Scientist: The target is the radical SAM core domain of RimO, the ribosomal protein uS12 methylthiotransferase from Francisella philomiragia, and its sequence is LTPRHYSYLKISEGCNNTCTFCIIPDIRGKLKSRSIDNIMKEAEKLKNAGVKELLVISQDTSAYGVDIKYKSGIWNDKEYQSNILDLATALGDLDMWTRLHYVYPYPHVDKIVPLMAQGKILPYLDVPLQHSSPEVLKRMKRPAHTQKTLDRINKWRDICPDITIRSTFIVGFPGETEADFEHLLDFAEKAQLDRVGCFKYSEVEGAKANQFDNLISEEVKQQRLDEFMGLQAQISAD
The binder is a nanobody, numbered sequentially along the chain, and the starting reference is QVQLVESGGGLVQVGGSLRLSCVVSGSLLLFDEMGWYRQAPGKRREMVADIMDGGIIQYAGSVKGRFTISRDNAKKTSYLQMNNVKPEDTGVYYCRLFHLREYWGQGTQVTVSS

Folding the sequences together gives this model.
């Protein structure tokens, strides 16, 4: 067997968010977090097994620990609370490449960026923004203030100039107009994100968005996907 | 240092087939995403096919059903199988890789002739 050079480190299961769409239709119930000492035992075993990079995953890594009231744990004779900031700090002290995936943009996420600047964790932030248009975001039940998001991105880059910002967007969400899509293109050009994934909205059984008016044809969804990815490819090539 | 090297480009007749390969060299061992993009003279670079994080595959509408992307992580290689090619498929084809940042190859020319 080829030795693994990276490993996923799952820190919690489930999610408490109420978004009206689902890129991944498998909702796994309410948030259930692992204690920080349990996670750090696994991380140490992975380091000792030769793993070089940890990919910290959850359906929402920024909410880690809220369900267990940030229960304290001891690792390496130091007390940590089971929250994302303390976990990132502890993992950084393990001297492994560590990056966080699927970070919902709660305000406290801004506190993780200084750890990247300090070299504690990799300068990488995966924040699925989903869209930029206030009207589309409102239908998605996501934060809807585009300028505030651009200002946050600029702040993150001020703190950590080497930061890689990855995001994910959905085109063709019910009710998305040409103006909404052009807003998204304008946002992408202004934000200059380092990598974006873009998906066509796909109806998922049971998702609330399936019942919205103004469904978008598959042809238009494909056109918008092609156009968005072309813009992003040019940004990335520069 | 990471380098992407495309091969397999060239002249192909309309309706024909061509297979592009992209080999990743250097120390990078994890590949979140790999893809193929193309650019005709005077036009914007466009997505042809992407293998996204999690293994999800996307194609441009213009190539869906005709092209197939695959990868072999052990060989650090991405493939683009181009079938039933059309004149509008002419262009420079670039390999793309993402891990912590984007990496691009130098490109390989594909020319579709009648």
């Amino acid at each position: 067997l080829t030795p693994r050079h990276y490993s996923y480190l799952k820190i919690s299961e489930g999610c408490n968010n109420t978004c009206t769409f689902c890129i991944i239709p498998d909702i796994r119930g309410k948030l259930k977090s692992r204690s920080i000492d349990n996670i750090m035992k696994e991380a140490e075993k992975l380091k000792n097994a030769g793993v070089k990079e940890l990919l910290v995953i959850s359906q929402d890594t920024s909410a880690y620990g809220v369900d267990i009231k940030y229960k304290s744990g001891i690792w390496n004779d130091k007390e940590y609370q089971s929250n994302i900031l303390d976990l990132a700090t502890a993992l950084g002290d393990l001297d492994m490449w560590t990056r966080l995936h699927y970070v919902y943009p709660y305000p406290h996420v801004d506190k993780i960026v200084p750890l990247m600047a300090q070299g504690k964790i990799l300068p990488y932030l995966d924040v699925p923004l989903q869209h930029s248009s206030p009207e589309v975001l409102k239908r998605m039940k996501r934060p809807a203030h585009t300028q505030k998001t651009l200002d946050r991105i600029n702040k993150w880059r001020d703190i950590c100039p080497d930061i890689t910002i990855r995001s994910t967007f959905i085109v063709g969400f019910p009710g998305e107009t040409e103006a909404d899509f052009e807003h998204l293109l304008d946002f992408a050009e202004k934000a200059q994100l380092d990598r974006v994934g873009c998906f066509k909205y796909s109806e998922v059984e049971g998702a609330k968005a399936n019942q919205f008016d103004n469904l978008i044809s598959e042809e238009v969804k494909q056109q918008r996907l092609d156009e968005f990815m072309g813009l992003q490819a040019q940004i990335s090539a520069d | 240092q990471v380098q992407l090297v495309e091969s397999g480009g060239g002249l192909v007749q309309v309706g024909g087939s061509l297979r592009l390969s992209c080999v990743v060299s250097g120390s990078l061992l994890l590949f979140d995403e790999m893809g193929w993009y193309r650019q005709a003279p005077g036009k914007r670079r466009e997505m042809v096919a992407d293998i996204m994080d999690g293994g999800i595959i996307q194609y441009a509408g213009s190539v869906k059903g005709r092209f197939t992307i695959s990868r072999d992580n052990a060989k650090k290689t991405s493939y683009l199988q181009m079938n039933n090619v059309k004149p509008e498929d002419t262009g420079v084809y670039y390999c793309r890789l993402f891990h912590l940042r984007e990496y691009w190859g130098q490109g390989t020319q594909v020319t579709v002739s009648s």
Which part of the target does it meet?

Colleague: Two neighbouring surfaces. One is a group of strands with aromatic and nonpolar residues (Tyr6, Tyr8, Leu55, Tyr124, Phe199) among basic ones (Arg99, Arg166, Arg195). The other is a helical stretch that includes Leu225, Met229, Ala233 and Ser236. In the starting model, the binder's CDRs cover the strands, while framework residues Tyr37, Arg45 and Met47 lie against the helices. Every structure here, and every gain, loss or tie, is a computed estimate, not a laboratory measurement.

Scientist: Take Leu29→Phe + Glu33→Gly + Gln58→Arg + Phe98→Leu. These touch CDR1, CDR2 and CDR3. What happens?

Colleague: The predicted effect is strongly negative, so the reference stays. Before the swaps, Leu29 touches target His5, Glu33 forms salt bridges with Arg166 and Arg195, Gln58 hydrogen-bonds to the backbone of Cys198, and Phe98 lies against Tyr124, Thr164 and Arg195. The variant gives no reliable pose, so there are no new contacts to read. Losing Glu33's charge beside two arginines may contribute, but the swaps can't be separated.

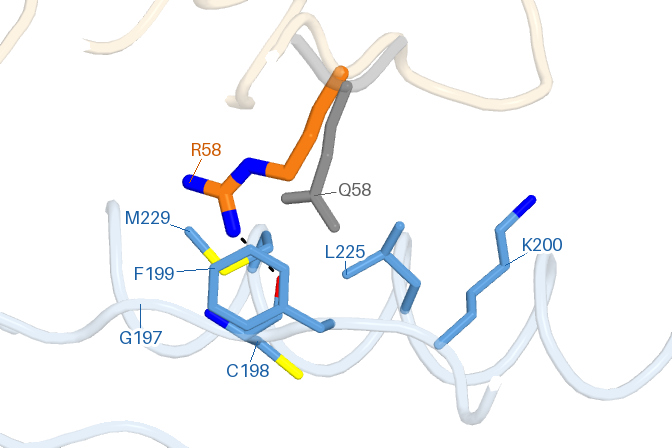
Gln58→Arg, with the old side chain gray, the new one orange, and target residues including Cys198, Phe199 and Leu225 blue. Throughout, dashed lines are the polar contacts of just the one model drawn; the description keeps to bonds found in a majority of the models.

Scientist: Next, Leu29→Phe + Asp32→Arg + His99→Gln + Leu100→Phe, in CDR1 and CDR3.

Colleague: This variant is predicted to weaken binding by a large margin, and the reference is unchanged. In the reference, Asp32 pairs with target Arg99, His99 hydrogen-bonds to Glu53, and Leu100 sits among Arg99, Leu122 and Tyr124. Again the model can't place the variant dependably. An arginine at position 32 would put positive charge near Arg99, a plausible penalty, though not one shown in isolation.

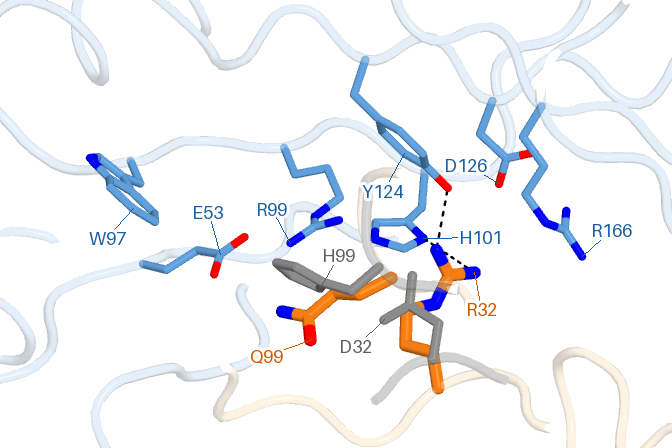
Asp32→Arg and His99→Gln, drawn with target residues including Glu53, Trp97 and Arg99.

Scientist: Now a single swap late in CDR3: Glu102→Met.

Colleague: The predicted effect is neutral, and the reference keeps Glu102. The glutamate makes a salt bridge with target Arg195. Methionine gives that up but touches Arg195 and Ser236 instead. Its long nonpolar side chain probably makes up in contact what is lost in charge.

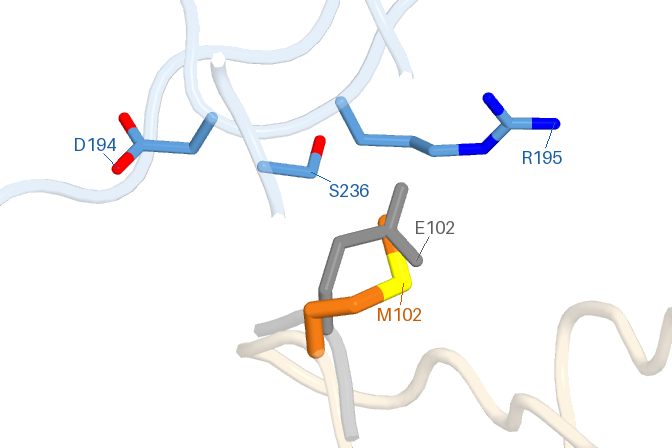
Glu102→Met, drawn with target residues Asp194, Arg195 and Ser236.

Scientist: And Leu29→Val + Leu30→Ala + Asp32→Tyr + Ile56→Leu?

Colleague: It is expected to hurt badly, so nothing is carried forward. The old residues have clear roles: Leu29 on His5, Leu30 on Tyr6 and Leu55, Asp32 paired with Arg99, and Ile56 on Phe199. No trustworthy pose emerges for the replacements. Tyrosine can't replace aspartate's negative charge near Arg99, but that is only one possible factor among the swaps.

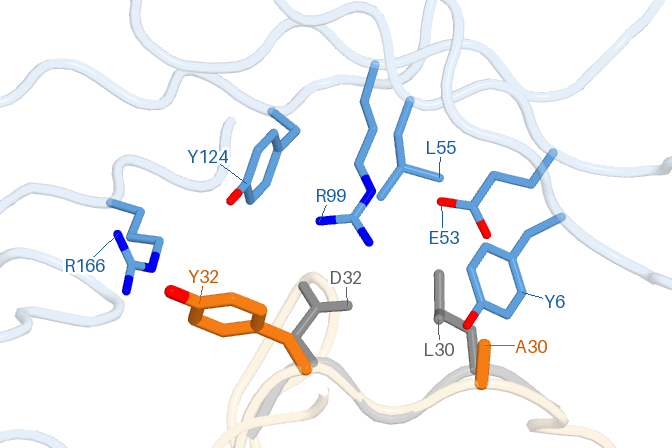
Asp32→Tyr and Leu30→Ala, laid onto the earlier design's pose, with target residues including Tyr6, Leu55 and Arg99.

Scientist: Consider Asp53→Phe, in CDR2.

Colleague: This swap is predicted to improve binding, and Phe53 enters the reference. Asp53 makes only glancing contact with target His101, Tyr102 and Arg166. Phenylalanine settles against Tyr8, Leu55 and His101. A large aromatic ring likely suits this mostly aromatic and nonpolar patch better than a short acid does.

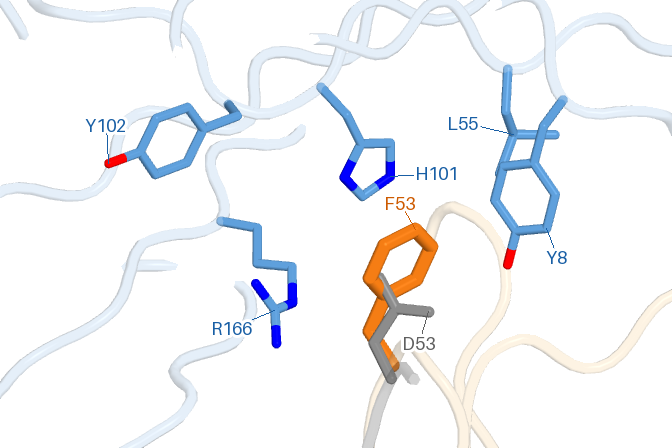
Asp53→Phe, drawn with target residues including Tyr8, Leu55 and His101.

Scientist: With Phe53 in place, what does Tyr59→Phe do at the end of CDR2?

Colleague: Next to nothing: the predicted effect is neutral, and Tyr59 stays. Residue 59 meets target Gln222 through its own backbone, and that hydrogen bond is present with either side chain. The tyrosine hydroxyl therefore seems dispensable. Arg44 also gains contact with Gly230, without a clear benefit.

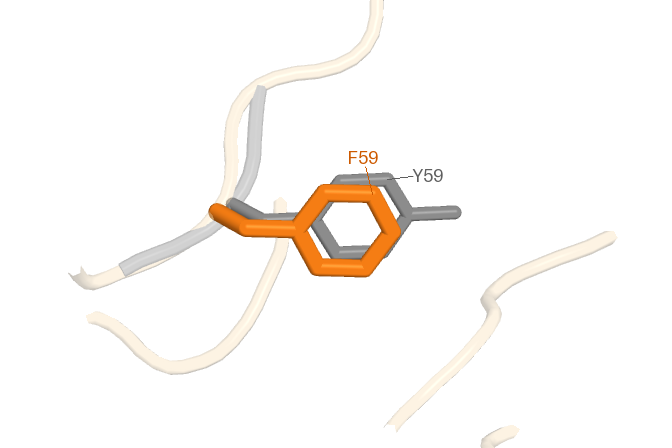
Tyr59→Phe, with no target residue close enough to be drawn.

Scientist: Back to position 53, then: Phe53→Glu.

Colleague: Here too the prediction is a tie, so the reference keeps Phe53. Glutamate exchanges the contacts with Tyr8, Leu55 and His101 for a hydrogen bond to His101 and a salt bridge with Arg166, though it also sits near the like charge of Asp126. Glutamate is longer than the original aspartate, which may be why it engages Arg166 where aspartate only grazed it.

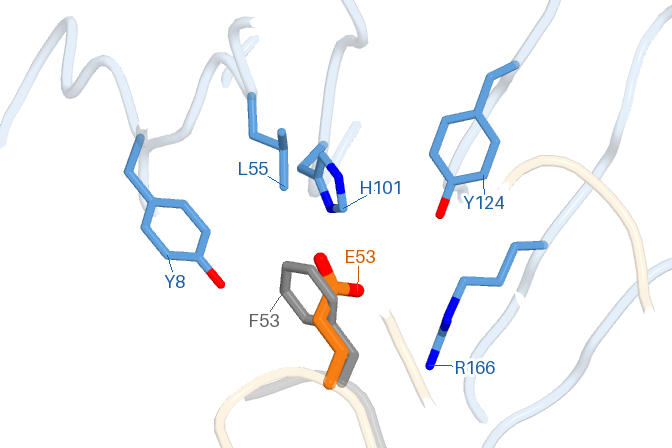
Phe53→Glu, drawn with target residues including Tyr8, His101 and Arg166.

Scientist: What about Glu102→Arg?

Colleague: It is predicted to impair binding, and Glu102 remains. In the current reference, Glu102 hydrogen-bonds to target Ser236. The arginine side chain does find hydrogen bonds, to the backbone of Asp194 and Ser236. Elsewhere, though, Tyr37 loses Ala233, Met47 loses Met229, and Tyr59 loses its bond to Gln222. Positive charge close to Arg195 is a likely problem, since neutral methionine was tolerated here.

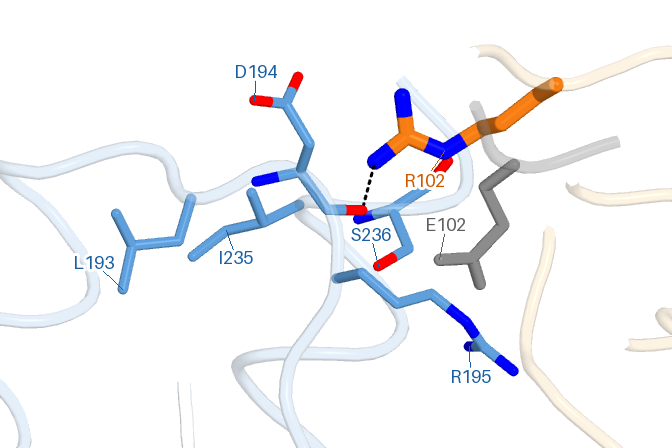
Glu102→Arg, drawn with target residues including Asp194, Arg195 and Ser236.

Scientist: Then Leu29→Phe + Leu30→Tyr + Phe53→Pro + His99→Asn.

Colleague: The predicted effect is negative, and large; the reference holds. Leu29 has no steady partner at this stage, but Leu30 touches Tyr6 and Glu53, Phe53 has its aromatic patch, and His99 meets Glu53 and Trp97. The variant has no pose worth interpreting. Proline lacks the aromatic ring that Phe53 offers, but the loss can't be pinned on that swap.

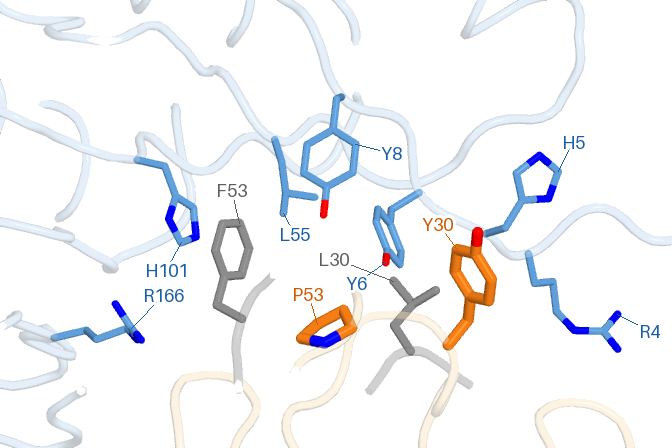
Phe53→Pro and Leu30→Tyr, laid onto the earlier design's pose, with target residues including Tyr6, Tyr8 and His101.

Scientist: Leu28→Arg sits at the start of CDR1. How does it fare?

Colleague: It is predicted to strengthen binding, so Arg28 joins the reference. Neither leucine nor arginine has a steady target contact at this position. The one listed change is distant: framework Met47 now touches Leu225. The contacts don't really explain the gain.

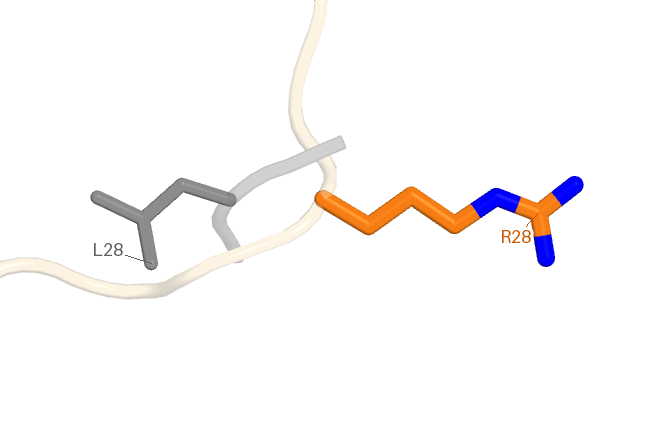
Leu28→Arg, with no target residue close enough to be drawn.

Scientist: On to Asp50→Leu, in CDR2.

Colleague: This one is expected to hurt a great deal, and Asp50 stays. The aspartate forms a salt bridge with target Arg195, whereas leucine merely skims Arg195 and Met229. Met47 also loses Leu225, Met52 loses Gly197, and Trp104 loses its hydrogen bond to Ser236. As this is a lone swap, the inference is fairly direct: a nonpolar side chain can't answer Arg195's charge.

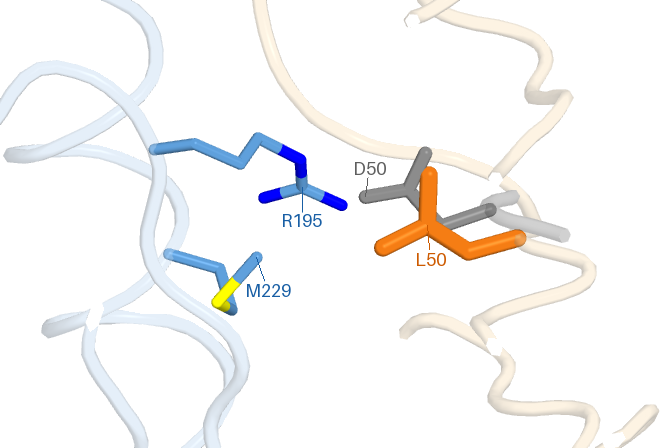
Asp50→Leu, drawn with target residues Arg195 and Met229.

Scientist: How about Asp50→Tyr + Ile56→Leu + Phe98→Gly + Leu100→Asn?

Colleague: Binding is predicted to weaken sharply, leaving the reference as it was. The originals give the Arg195 salt bridge (Asp50), contact with Phe199 (Ile56), contact with Tyr124, Thr164 and Arg195 (Phe98), and a place among Arg99, Leu122 and Tyr124 (Leu100). The new pose is too uncertain to read. Tyrosine, like leucine, lacks the charge that Asp50 supplies, which may account for part of the loss.

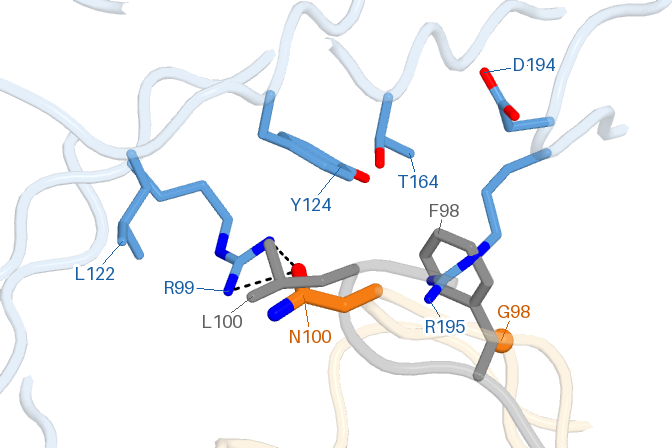
Leu100→Asn and Phe98→Gly, drawn with target residues including Leu122, Tyr124 and Arg195.

Scientist: And Met52→Ser + Gln58→Leu + Tyr59→His + Phe98→Lys?

Colleague: Again a large negative effect is predicted, and none of these swaps is kept. Met52 had covered Gly197 and Phe199, Gln58 had bonded to the backbone of Cys198 and touched Leu225, and Phe98 had rested near Arg195. No dependable arrangement replaces them. Lysine at 98 would bring positive charge towards Arg195, a possible contributor among several.

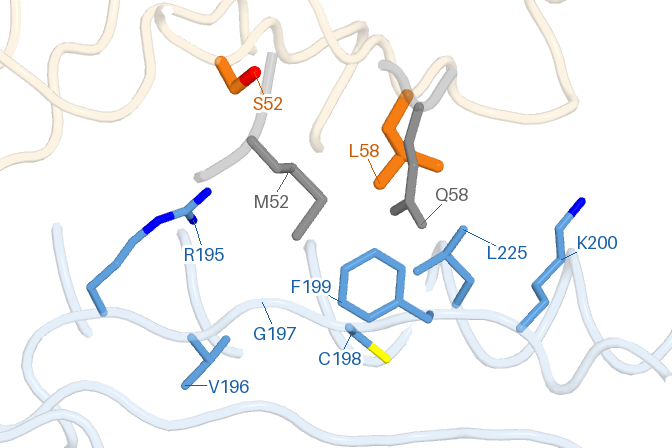
Met52→Ser and Gln58→Leu, laid onto the earlier design's pose, with target residues including Gly197, Cys198 and Phe199.

Scientist: Now Leu30→Ala + Gly54→Pro + His99→Asn + Glu102→Met, spread over all three CDRs.

Colleague: Together they are predicted to improve binding, and all of them enter the reference. Leu30 touched His5; Ala30 touches His5 and Tyr6, and its backbone bonds to Glu53. Pro54 just brushes Tyr8 and Tyr102, where Gly54 had no steady contact. His99's bond to Glu53 gives way to a backbone bond from Asn99 to Arg99, and Met102 keeps contact with Arg195 and Ser236. Phe31 gains Leu55 and a backbone bond to Glu53, while Asp32 loses its salt bridge with Arg99. A smaller residue 30 may let CDR1 settle closer, but only Glu102→Met was tried alone, and it was neutral then.

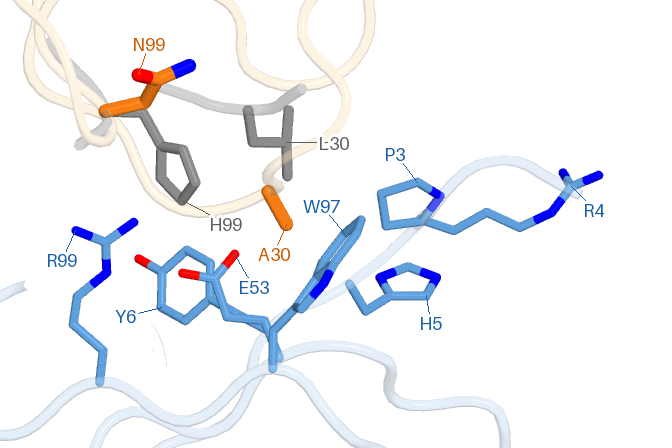
Leu30→Ala and His99→Asn, drawn with target residues including His5, Tyr6, Glu53 and Arg99.

Scientist: What does Leu100→Pro do in CDR3?

Colleague: The predicted effect is negative, so Leu100 stays. Leucine touches target Pro123 and Tyr124, and its backbone bonds to Thr164. Proline keeps Tyr124 and the backbone bond but loses Pro123. In CDR1, Ala30 loses His5 and Phe31 loses both Glu53 and Leu55. New contacts from Phe53 to Ile57 and Phe98 to Arg166 don't appear to compensate. Proline's smaller side chain probably fills this spot less well.

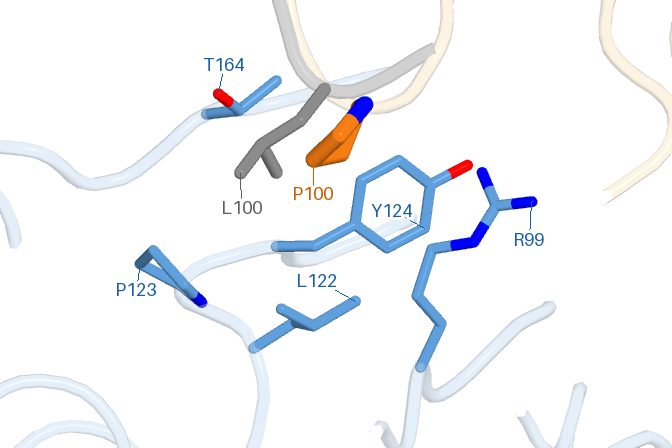
Leu100→Pro, drawn with target residues including Pro123, Tyr124 and Thr164.

Scientist: And Leu100→Gly?

Colleague: That swap is also predicted to weaken binding, and the reference stands. Glycine keeps the backbone bond to Thr164 but has no side chain to reach Pro123 or Tyr124. Leu29 loses Trp97 and Leu122, and Ala30 loses His5. The backbone bond alone is apparently not enough.

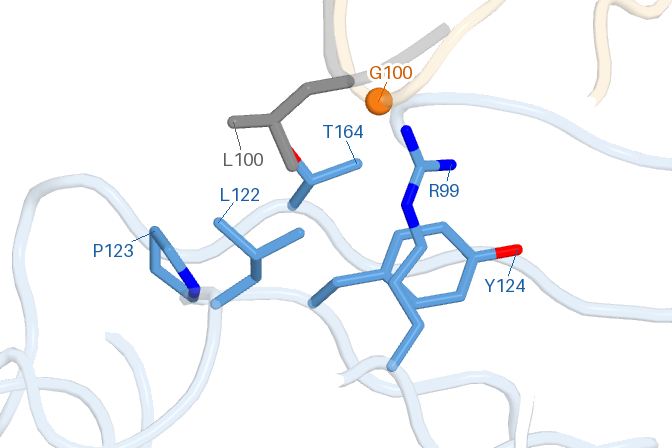
Leu100→Gly, drawn with target residues including Pro123, Tyr124 and Thr164.

Scientist: Which design comes out best overall?

Colleague: The reference carrying Leu28→Arg, Leu30→Ala, Asp53→Phe, Gly54→Pro, His99→Asn and Glu102→Met. It is predicted to bind far better than the start, with a confident modelled interface: QVQLVESGGGLVQVGGSLRLSCVVSGSRLAFDEMGWYRQAPGKRREMVADIMFPGIIQYAGSVKGRFTISRDNAKKTSYLQMNNVKPEDTGVYYCRLFNLRMYWGQGTQVTVSS

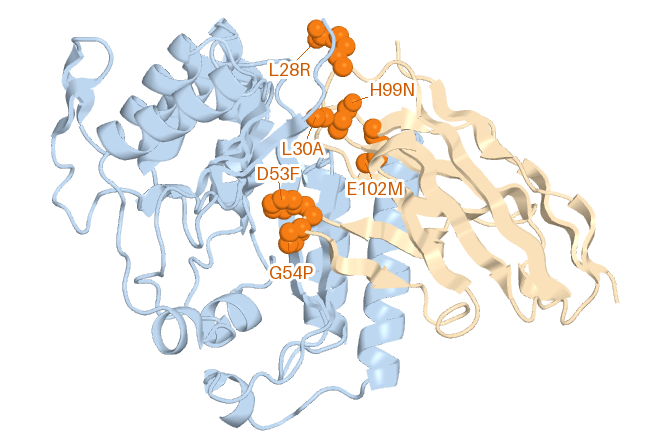
The whole final complex, target pale blue and binder pale orange, with side chains that differ from the start as orange spheres.

Scientist: So what does this target want from a binder?

Colleague: The predictions favor acid facing the arginines. Asp50, opposite Arg195, has the clearest support, and Glu33, between Arg166 and Arg195, looks similar but was only changed within a group. Asp32 is less certain, since its salt bridge disappears in the improved design.

They also favor leucine at 100, where proline and glycine each hurt alone. At 53, phenylalanine beats aspartate and glutamate matches phenylalanine, so the site accepts an aromatic ring or a longer acid. Position 102 takes glutamate or methionine but not arginine. Position 59 tolerates tyrosine or phenylalanine.

Phe98, Met52 and Ile56 make sensible nonpolar contacts, but their swaps came only in groups, so their individual weight is unknown. The same doubt covers Ala30, Pro54 and Asn99. Arg28 helps for reasons the contacts don't show. What to avoid, then, is removing the acid at 50, trimming the side chain at 100, or adding positive charge beside Arg195.